Engineer: What surface does this antibody Fv cover on methionyl-tRNA formyltransferase from Liberibacter africanus?

The target sequence, possibly a single domain, is MEMAIAEKIAKDETRVDFFQSAENVHNHIRALSPFPGAWLEMMIGSKCERVKLLESQLVDGVGMPGEIIDKNFTIACSHGAVCIMRLQRAGGKALNIEDLILGSSIIVGCIVG

The starting heavy chain (HC) and light chain (LC) are VH: QVQLVQSGAEVKKPGSSVKVSCKASGGTFSNQAISWVRQAPGQGLEWMGWIIPIRGKTNYAQKFQGRVIITADESSNTAYMELNSLKSEDTAVYYCAKRRPGSYKNGVEIGPDNSIIWGQGTMVTVSS VL: DIVLTQTPLSLPVSLGDQASISCRSSQSLLDSNTNAYYHWYLQKPGQSPKLLIYKESILDSGVPDRFSGSGSGTDFTLKISRVEAEDLGVYFCSQLVNGGVWTFGAGTKLELK

A model of the two together, with the target as the first chain:
């Protein structure tokens, strides 16, 4: 019971919070990569999936916090944006974003987090 | 076809509150921000705030902080804007708005991008 | 806070005229940590605003090519090469900034002489 509660709390703390600066989000992703992994939930096709974020870059961008703002999987933060360079779908291999885009749709304008 | 349908016009006394509804149909709701904007007669547009329904997160314009409450009901695909302590200056048409998400697959856009959908507007008149 | 200043506030025209509407941002888009571009809306009497131009110069679907948009630094311009009756109404510029905040200009009323 107590160990399961502690793991749940720690997992929630590794979830990405886009209601902070892009610099903080970028550092959060870097600090947790590759293990345990910063993660978010997003729609891929018709299913909501948990995705680990393994590598990101600071980029210019504006939108709602957590919003995908372009085809390159750039996500707006409270200030600035991050572009996701590598990620890992649940049960899958680590992918570069270019490989994900070839195989799956990315929905610009949707909020992830 | 994605639509935003708002509740009907209201006449209110100063000091009261109003709650305007905005029902989304023909698309997804929970993972898209809903924004609220008002327009006083003969005036420009004024952003009030937004909500992200799936996260329950809001952002309010400082002018309305403390008087506005924006909520969402995911089960009915409906957003609400409540404005308290109404004054005559709050007489306006109130709009909800959202972006239609664009989709990319194999590097090809498969839907409209950055399109904005507005509700029809709700006239709120504040008079004694 | 970002302020958008539109000029003129009223623009009387004859049908067939060229029209030009300006919008100035109090903050340079090139100097900010945003990819935010300005957008243009047309609002006809009794109707909701409708998007005309997004990201400075891209026409929304179904917008006639007599409309064009351009910008440099803090100055943005909407032009109509030949005004038609359906173009009459109030034009607003807008900008999305960090935190998903919308900012709007005061509007320009395009009306017959």
């Amino acid at each position: 019971m107590e160990m399961a509660i502690a793991e749940k709390i720690a997992k929630d703390e590794t979830r990405v919070d886009f209601f902070q600066s892009a610099e903080n989000v970028h550092n959060h992703i870097r600090a947790l990569s590759p293990f345990p992994g910063a993660w978010l939930e997003m729609m891929i096709g018709s299913k909501c999936e948990r995705v680990k974020l393994l590598e990101s870059q600071l980029v210019d961008g504006v939108g709602m916090p957590g919003e995908i703002i372009d085809k390159n999987f750039t996500i707006a933060c409270s200030h600035g944006a991050v572009c996701i360079m590598r990620l890992q779908r649940a049960g899958g291999k680590a992918l570069n974003i270019e490989d994900l885009i070839l195989g799956s749709s990315i929905i610009v304008g949707c909020i992830v987090g | 076809q994605v639509q935003l349908v708002q509740s009907g016009a209201e006449v209110k006394k100063p000091g009261s509150s109003v709650k305007v509804s905005c029902k989304a149909s023909g698309g997804t709701f929970s993972n898209q921000a809903i924004s609220w904007v008002r327009q006083a007669p003969g005036q420009g547009l004024e952003w009030m705030g937004w909500i992200i329904p799936i996260r329950g997160k809001t952002n309010y314009a400082q002018k309305f902080q403390g008087r506005v409450i924006i909520t969402a009901d995911e089960s009915s695909n409906t957003a609400y804007m409540e404005l308290n302590s109404l004054k005559s200056e709050d007489t306006a048409v109130y709009y909800c708005a959202k972006r239609r998400p664009g989709s990319y697959k194999n590097g090809v856009e498969i839907g409209p991008d950055n399109s904005i959908i507005w509700g029809q507007g709700t006239m709120v008149t504040v008079s004694s | 806070d970002i302020v958008l200043t539109q000029t003129p506030l009223s623009l009387p025209v004859s049908l067939g005229d060229q029209a030009s509407i300006s919008c100035r941002s109090s903050q340079s888009l090139l100097d900010s940590n945003t990819n935010a571009y300005y957008h243009w809306y047309l609002q006809k009497p009794g109707q909701s605003p409708k998007l005309l131009i997004y990201k400075e110069s891209i026409l929304d679907s179904g917008v006639p090519d007599r409309f064009s948009g351009s910008g440099s630094g803090t100055d943005f311009t909407l032009k109509i090469s030949r005004v038609e009756a359906e173009d009459l109404g109030v034009y607003f510029c807008s900008q999305l900034v960090n935190g998903g905040v919308w900012t709007f200009g005061a509007g320009t009323k395009l009306e017959l002489k």

Analyst: It covers a helix and strand near the sequence's C-terminus, plus neighbouring loops. All structures and binding outcomes here are predicted, not measured. Numbering runs sequentially along each chain, and residues without an HC or LC label belong to the target.

Engineer: What does HC Tyr104Phe/LC Leu96Phe do?

Analyst: Predicted binding is weaker, so the start remains the parent sequence. In CDR-H3, HC Phe104 still rests against Lys71 and Val108 and keeps the backbone hydrogen bond to Ile106. In CDR-L3, LC Phe96 loses a faint contact with Gly63. Such small differences don't explain the decline.

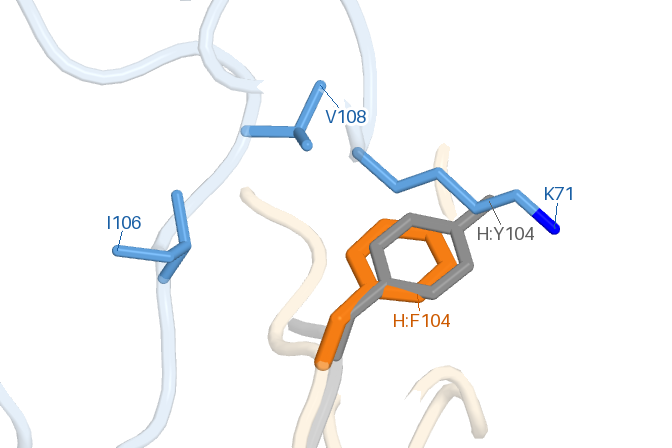
HC Tyr104Phe, with the old side chain gray, the new one orange, and target Lys71, Ile106 and Val108 blue. The close-ups each come from a single predicted structure, whose polar contacts are dashed; only those that persist from model to model count as bonds in the text.

Engineer: How about HC Asn106Gly?

Analyst: Predicted binding is stronger, and this becomes the parent sequence. Either residue at this CDR-H3 position bonds to Ile101 backbone to backbone. Glycine allows more backbone angles, so it may hold that bond with less strain.

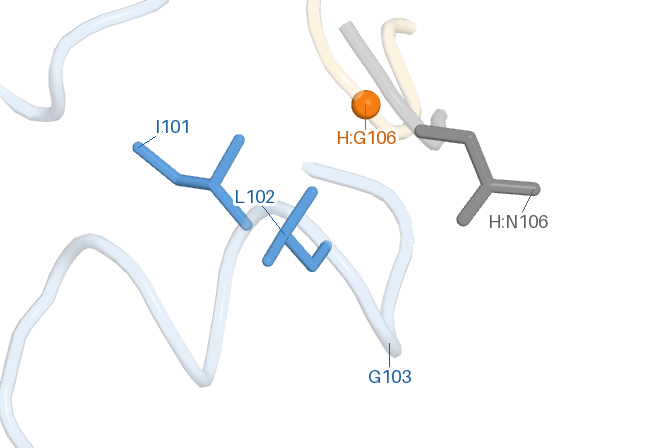
HC Asn106Gly beside target Ile101, Leu102 and Gly103.

Engineer: And HC Ile110Val/LC Asn98Lys?

Analyst: The pair gives much weaker predicted binding and is dropped. LC Asn98 lies against His79 and hydrogen-bonds to it and to the Gly80 backbone. Lysine merely grazes Ser78 and His79, and the bond from LC Gly100 to Gly63 goes too. HC position 110 brushes Ser105 either way. A short amide probably fits this target loop better than a long cation, though neither replacement is isolated.

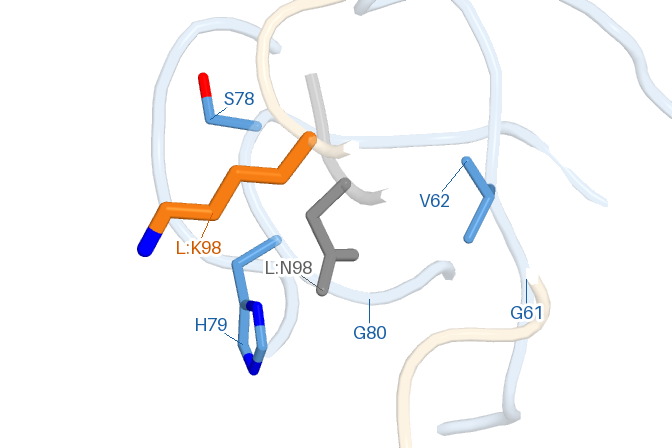
LC Asn98Lys near target Ser78, His79 and Gly80.

Engineer: What comes of HC Gly102Asn/LC Tyr37Leu?

Analyst: Predicted binding is about the same, so the parent sequence stays. HC Asn102 preserves the backbone bond to Val108, which needs no particular side chain. In CDR-L1, LC Leu37 keeps tyrosine's contact with Val62 but gives up Gly61.

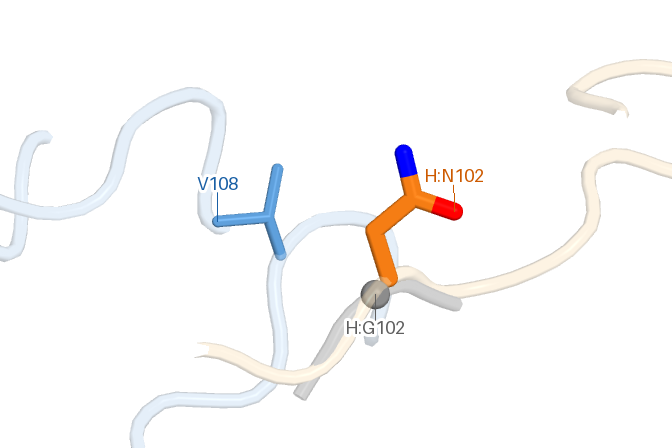
HC Gly102Asn beside target Val108.

Engineer: What about LC Gly100Glu alone?

Analyst: It makes predicted binding far weaker and is discarded. Glutamate reaches Phe19 and Pro65 and hydrogen-bonds to Ser78, but glycine's backbone bond to Gly63 disappears. So do the bonds from LC Asn98 to Gly80 and LC Gly99 to Ser78, and HC Trp50's contact with Pro65. The added side chain seems to push CDR-L3 out of its close fit.

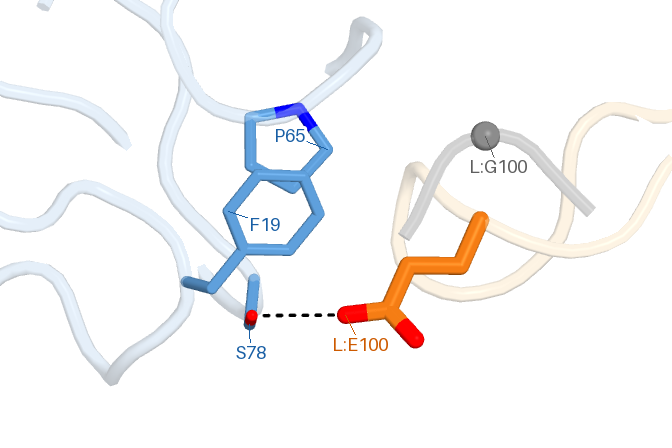
LC Gly100Glu with target Phe19, Pro65 and Ser78, the old binder overlaid on the new pose.

Engineer: How does HC Ser103Thr/LC Asn35Leu fare?

Analyst: There is little change in predicted binding, and neither is kept. HC Thr103 skims Ser105, Ile106 and Ile107, as serine does. LC Leu35 stays against Asp60 but leaves Val62, while LC Asn98 loses its hydrogen bond to His79.

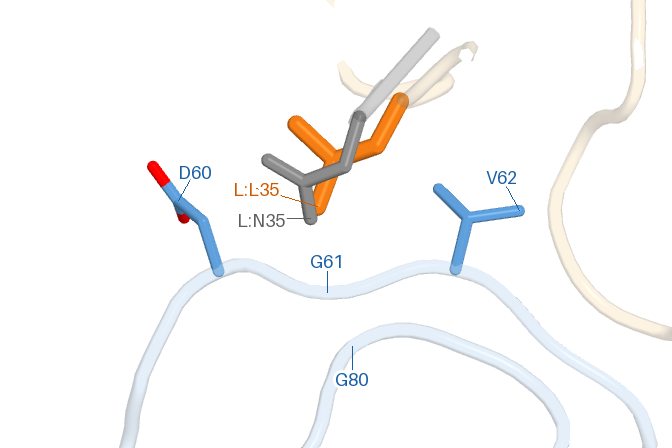
LC Asn35Leu near target Asp60, Gly61 and Val62.

Engineer: And the round with HC Asn31Arg/LC Asn35Gln?

Analyst: Binding is predicted to be stronger, and both enter the parent sequence. In CDR-H1, HC Arg31 retains asparagine's Cys110 contact and backbone bond to Ile111. It adds a salt bridge to Glu41, hydrogen bonds to the Glu41 and Ile111 backbones, and packing that extends to Met43. LC Gln35 trades its Val62 contact for hydrogen bonds to Asp60 and the Gly61 backbone. Both longer side chains reach new polar partners, so either could supply the gain.

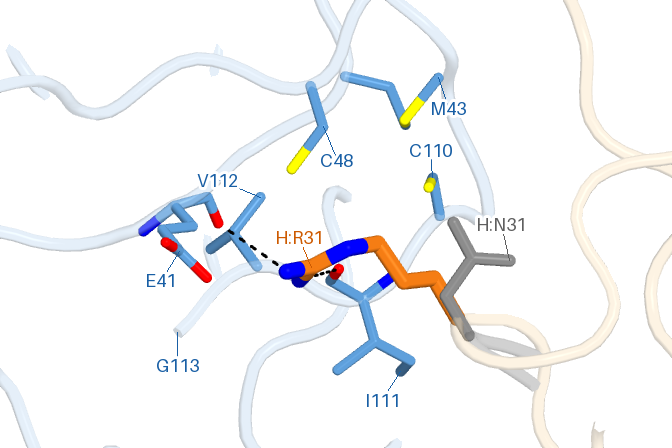
HC Asn31Arg among target Glu41, Met43, Cys110 and Ile111.

Engineer: What happens with HC Arg31Leu/HC Gly106Phe?

Analyst: Predicted binding weakens, so the parent sequence stands. HC Leu31 still meets Met43 and Cys110 and keeps the backbone bond to Ile111, but it cannot form arginine's salt bridge or side-chain hydrogen bonds. HC Phe106 leans on Leu102 and loses the Ile101 bond. New packing, including HC Gln32 on Cys110 and HC Arg55 on Gly113, apparently fails to repay those polar losses.

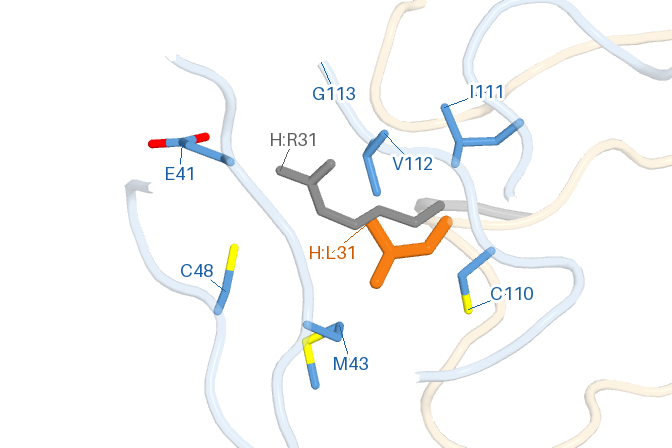
HC Arg31Leu among target Glu41, Met43, Cys110 and Ile111.

Engineer: What does HC Ser103Thr do by itself?

Analyst: It leaves predicted binding essentially level and is not adopted. Serine lightly touches Ile106 and Ile107, and threonine also brushes Ser105. The extra methyl group seems to find little to grip.

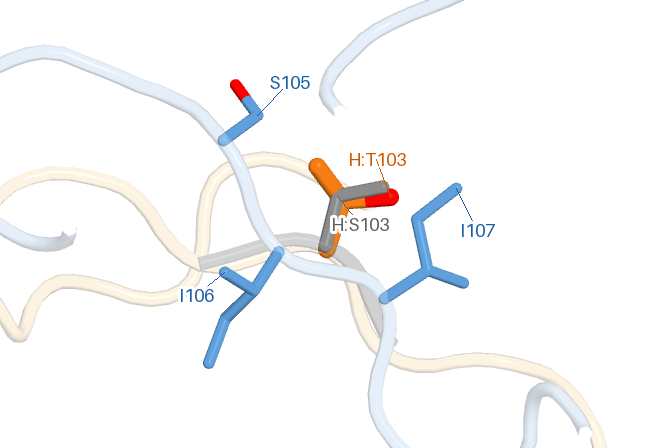
HC Ser103Thr alongside target Ser105, Ile106 and Ile107.

Engineer: And HC Ile110Leu/LC Ala36Val?

Analyst: Predicted binding hardly moves, and the parent sequence is unchanged. Before and after, the CDR-H3 residue only grazes Ser105 and the CDR-L1 residue Val62. Such marginal positions appear to tolerate modest hydrophobic replacements.

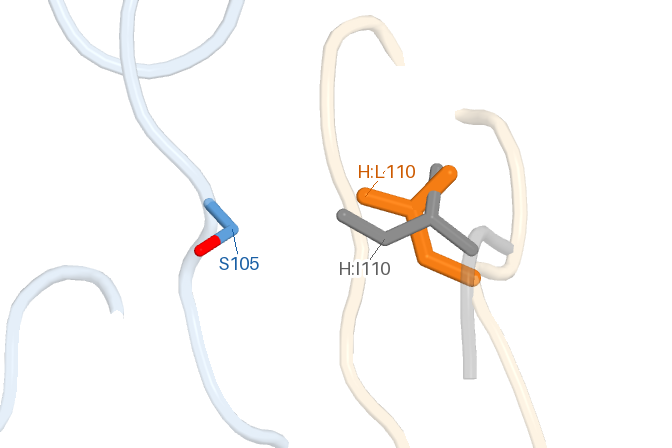
HC Ile110Leu near target Ser105.

Engineer: How about HC Arg31Met/HC Ile52Thr?

Analyst: Weaker binding is predicted, so both are set aside. HC Met31 lies along Glu41, Met43 and Cys110 without arginine's salt bridge or side-chain hydrogen bonds. In CDR-H2, the smaller HC Thr52 keeps Ile111 but loses Phe19. Either loss could outweigh the new packing of nearby HC residues on Ile111 and Gly113.

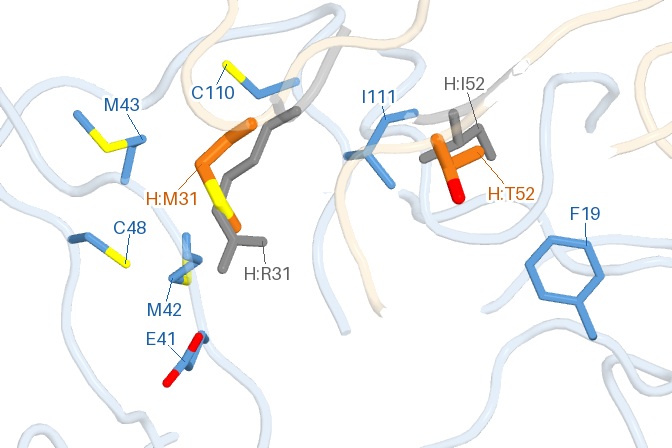
HC Arg31Met/HC Ile52Thr with target Phe19, Glu41, Met43, Cys110 and Ile111.

Engineer: What follows from HC Ala33Leu?

Analyst: Predicted binding is much weaker, and alanine stays. Both side chains at this CDR-H1 position contact Met64, but with leucine, HC Arg31 loses Met43, HC Trp50 loses Pro65 and LC Tyr37 loses Gly61. Losses across both chains suggest that the extra bulk wedges the surfaces apart.

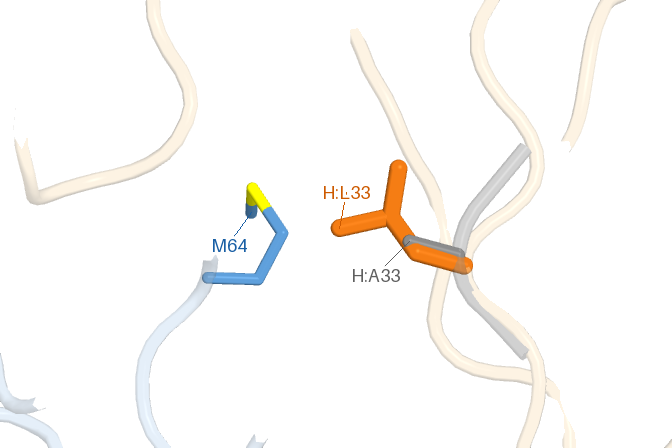
HC Ala33Leu beside target Met64.

Engineer: And HC Lys105Arg/LC Tyr37Glu?

Analyst: The round is roughly neutral for predicted binding, and nothing carries forward. HC Arg105 exchanges lysine's packing against Ser104 for glancing contacts there and nearby. LC Glu37 just brushes Val62, whereas tyrosine covers Gly61 and Val62. Neither original side chain looks essential.

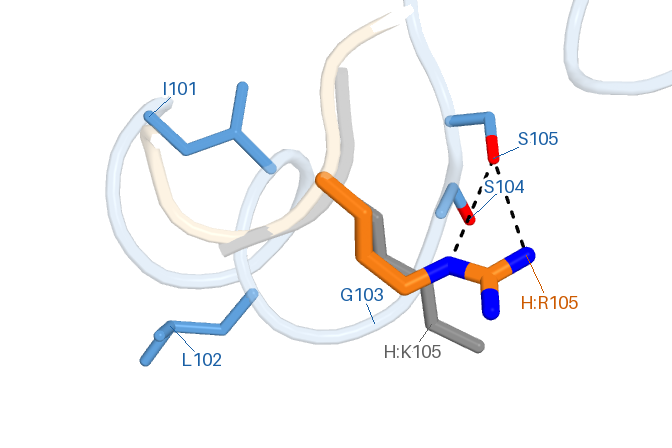
HC Lys105Arg near target Ile101 through Ser105.

Engineer: What does HC Ala33Gly/HC Gly102Ile give?

Analyst: It gives stronger predicted binding, and both join the parent sequence. HC Gly33 only skims Met64 and Ile111, while HC Ile52 now settles against Met64. HC Ile102 keeps the backbone bond to Val108 without new packing. Removing a methyl may make room around Met64, or the branched isoleucine may steady CDR-H3, but this round cannot separate those ideas.

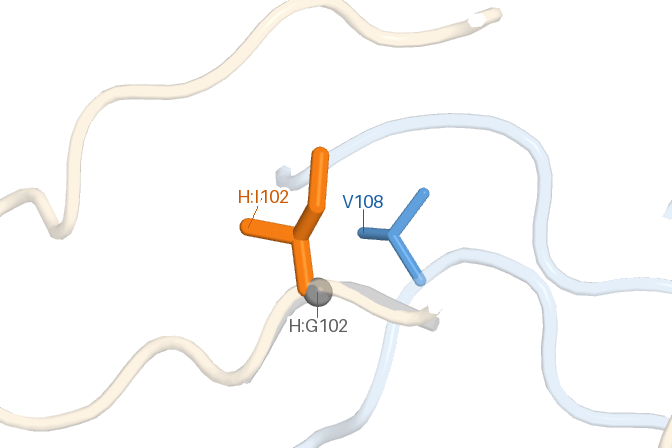
HC Gly102Ile beside target Val108.

Engineer: How does LC Tyr37Phe/LC Leu96Glu compare?

Analyst: Predicted binding is similar, so neither is retained. LC Phe37 holds Val62 and swaps Gly61 for Ile69. LC Glu96 gives up leucine's Val62 contact and sits near Glu67, another negative charge, while HC Arg31 loses Cys110. New contacts from HC Lys105 to Gly103 and LC Lys55 to the Ile69 backbone may compensate.

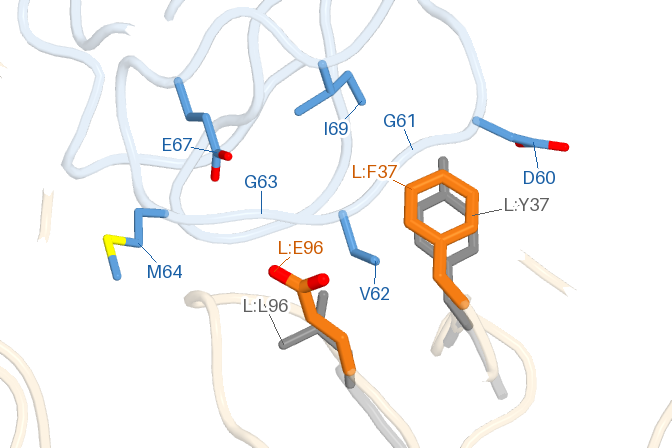
LC Tyr37Phe/LC Leu96Glu with target Gly61, Val62, Glu67 and Ile69.

Engineer: What about HC Gly33Ala/LC Tyr37Glu?

Analyst: Predicted binding holds about steady, leaving the parent sequence in place. HC Ala33 regains Met64 as HC Ile52 loses it, and HC Arg31 loses Cys110. LC Glu37 keeps Val62 but not Gly61. Tolerating alanine hints that HC Ile102 matters in the earlier gain, although the accompanying LC replacement leaves that uncertain.

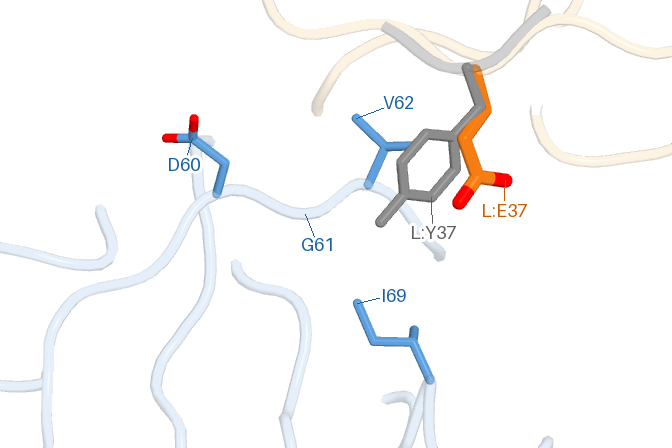
LC Tyr37Glu near target Asp60, Gly61, Val62 and Ile69.

Engineer: And HC Arg99Trp/HC Lys105Asn?

Analyst: Predicted binding is far weaker, and the pair is rejected. In the parent sequence, HC Arg99 forms a salt bridge with Glu67 and rests on Gly109, while HC Lys105 lies against Ser104 and Ser105. The variant cannot be placed reliably, so its contacts are unknown. Replacing a paired charge with a bulky ring is a plausible cause, but it is not isolated.

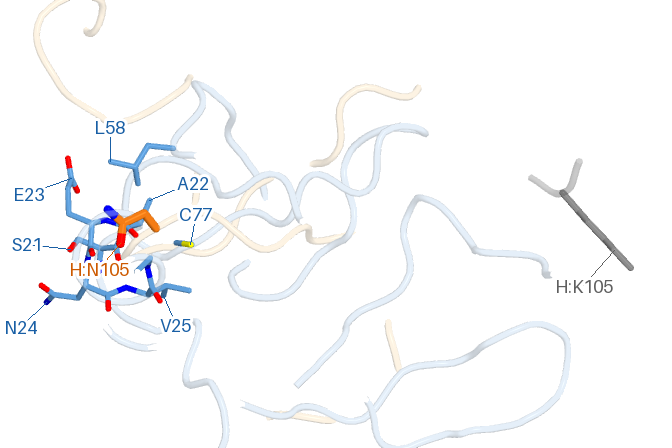
HC Lys105Asn, with the variant overlaid on the earlier design's pose and target Ser21 through His26, Leu58 and Cys77 drawn.

Engineer: Which design comes out best overall?

Analyst: It carries HC Asn31Arg/Ala33Gly/Gly102Ile/Asn106Gly and LC Asn35Gln. Its predicted binding is far stronger than the start's, and its interface is modelled with confidence.

Its sequences are VH: QVQLVQSGAEVKKPGSSVKVSCKASGGTFSRQGISWVRQAPGQGLEWMGWIIPIRGKTNYAQKFQGRVIITADESSNTAYMELNSLKSEDTAVYYCAKRRPISYKGGVEIGPDNSIIWGQGTMVTVSS VL: DIVLTQTPLSLPVSLGDQASISCRSSQSLLDSNTQAYYHWYLQKPGQSPKLLIYKESILDSGVPDRFSGSGSGTDFTLKISRVEAEDLGVYFCSQLVNGGVWTFGAGTKLELK

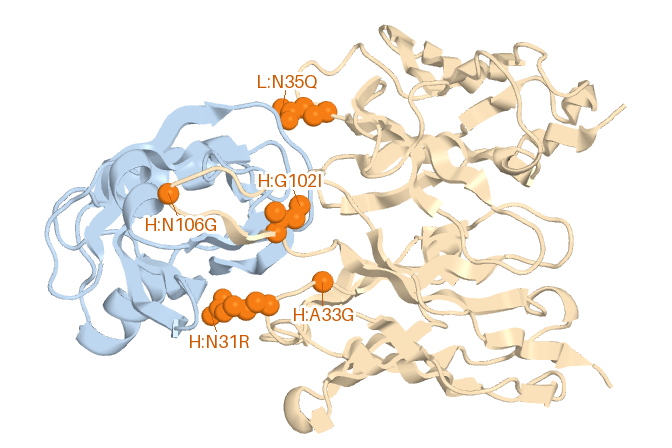
The whole final complex, with the target pale blue, the binder pale orange and side chains that differ from the start as orange spheres.

Engineer: So what does this target want from a binder?

Analyst: The predictions favor a close backbone fit. HC positions 102, 104 and 106 bond to Val108, Ile106 and Ile101, and glycine at HC 106 is the only replacement shown to help alone. LC Gly99 and LC Gly100 pair with Ser78 and Gly63, while the short amide of LC Asn98 engages His79 and Gly80.

Around that fit, they favor arginines at HC 31 and HC 99 facing Glu41 and Glu67, and a glutamine at LC 35 reaching Asp60. Hydrophobic HC Trp50 and HC Ile52 cover Phe19, Met64, Pro65 and Ile111, with glycine or alanine at HC 33. Several of these preferences, like isoleucine at HC 102, rest on paired replacements or on contacts alone. HC 103 and LC 37 appear more forgiving.

The predictions argue most directly against a bulky leucine at HC 33 and a glutamate at LC 100. They also discourage trading salt bridges or backbone hydrogen bonds for extra packing.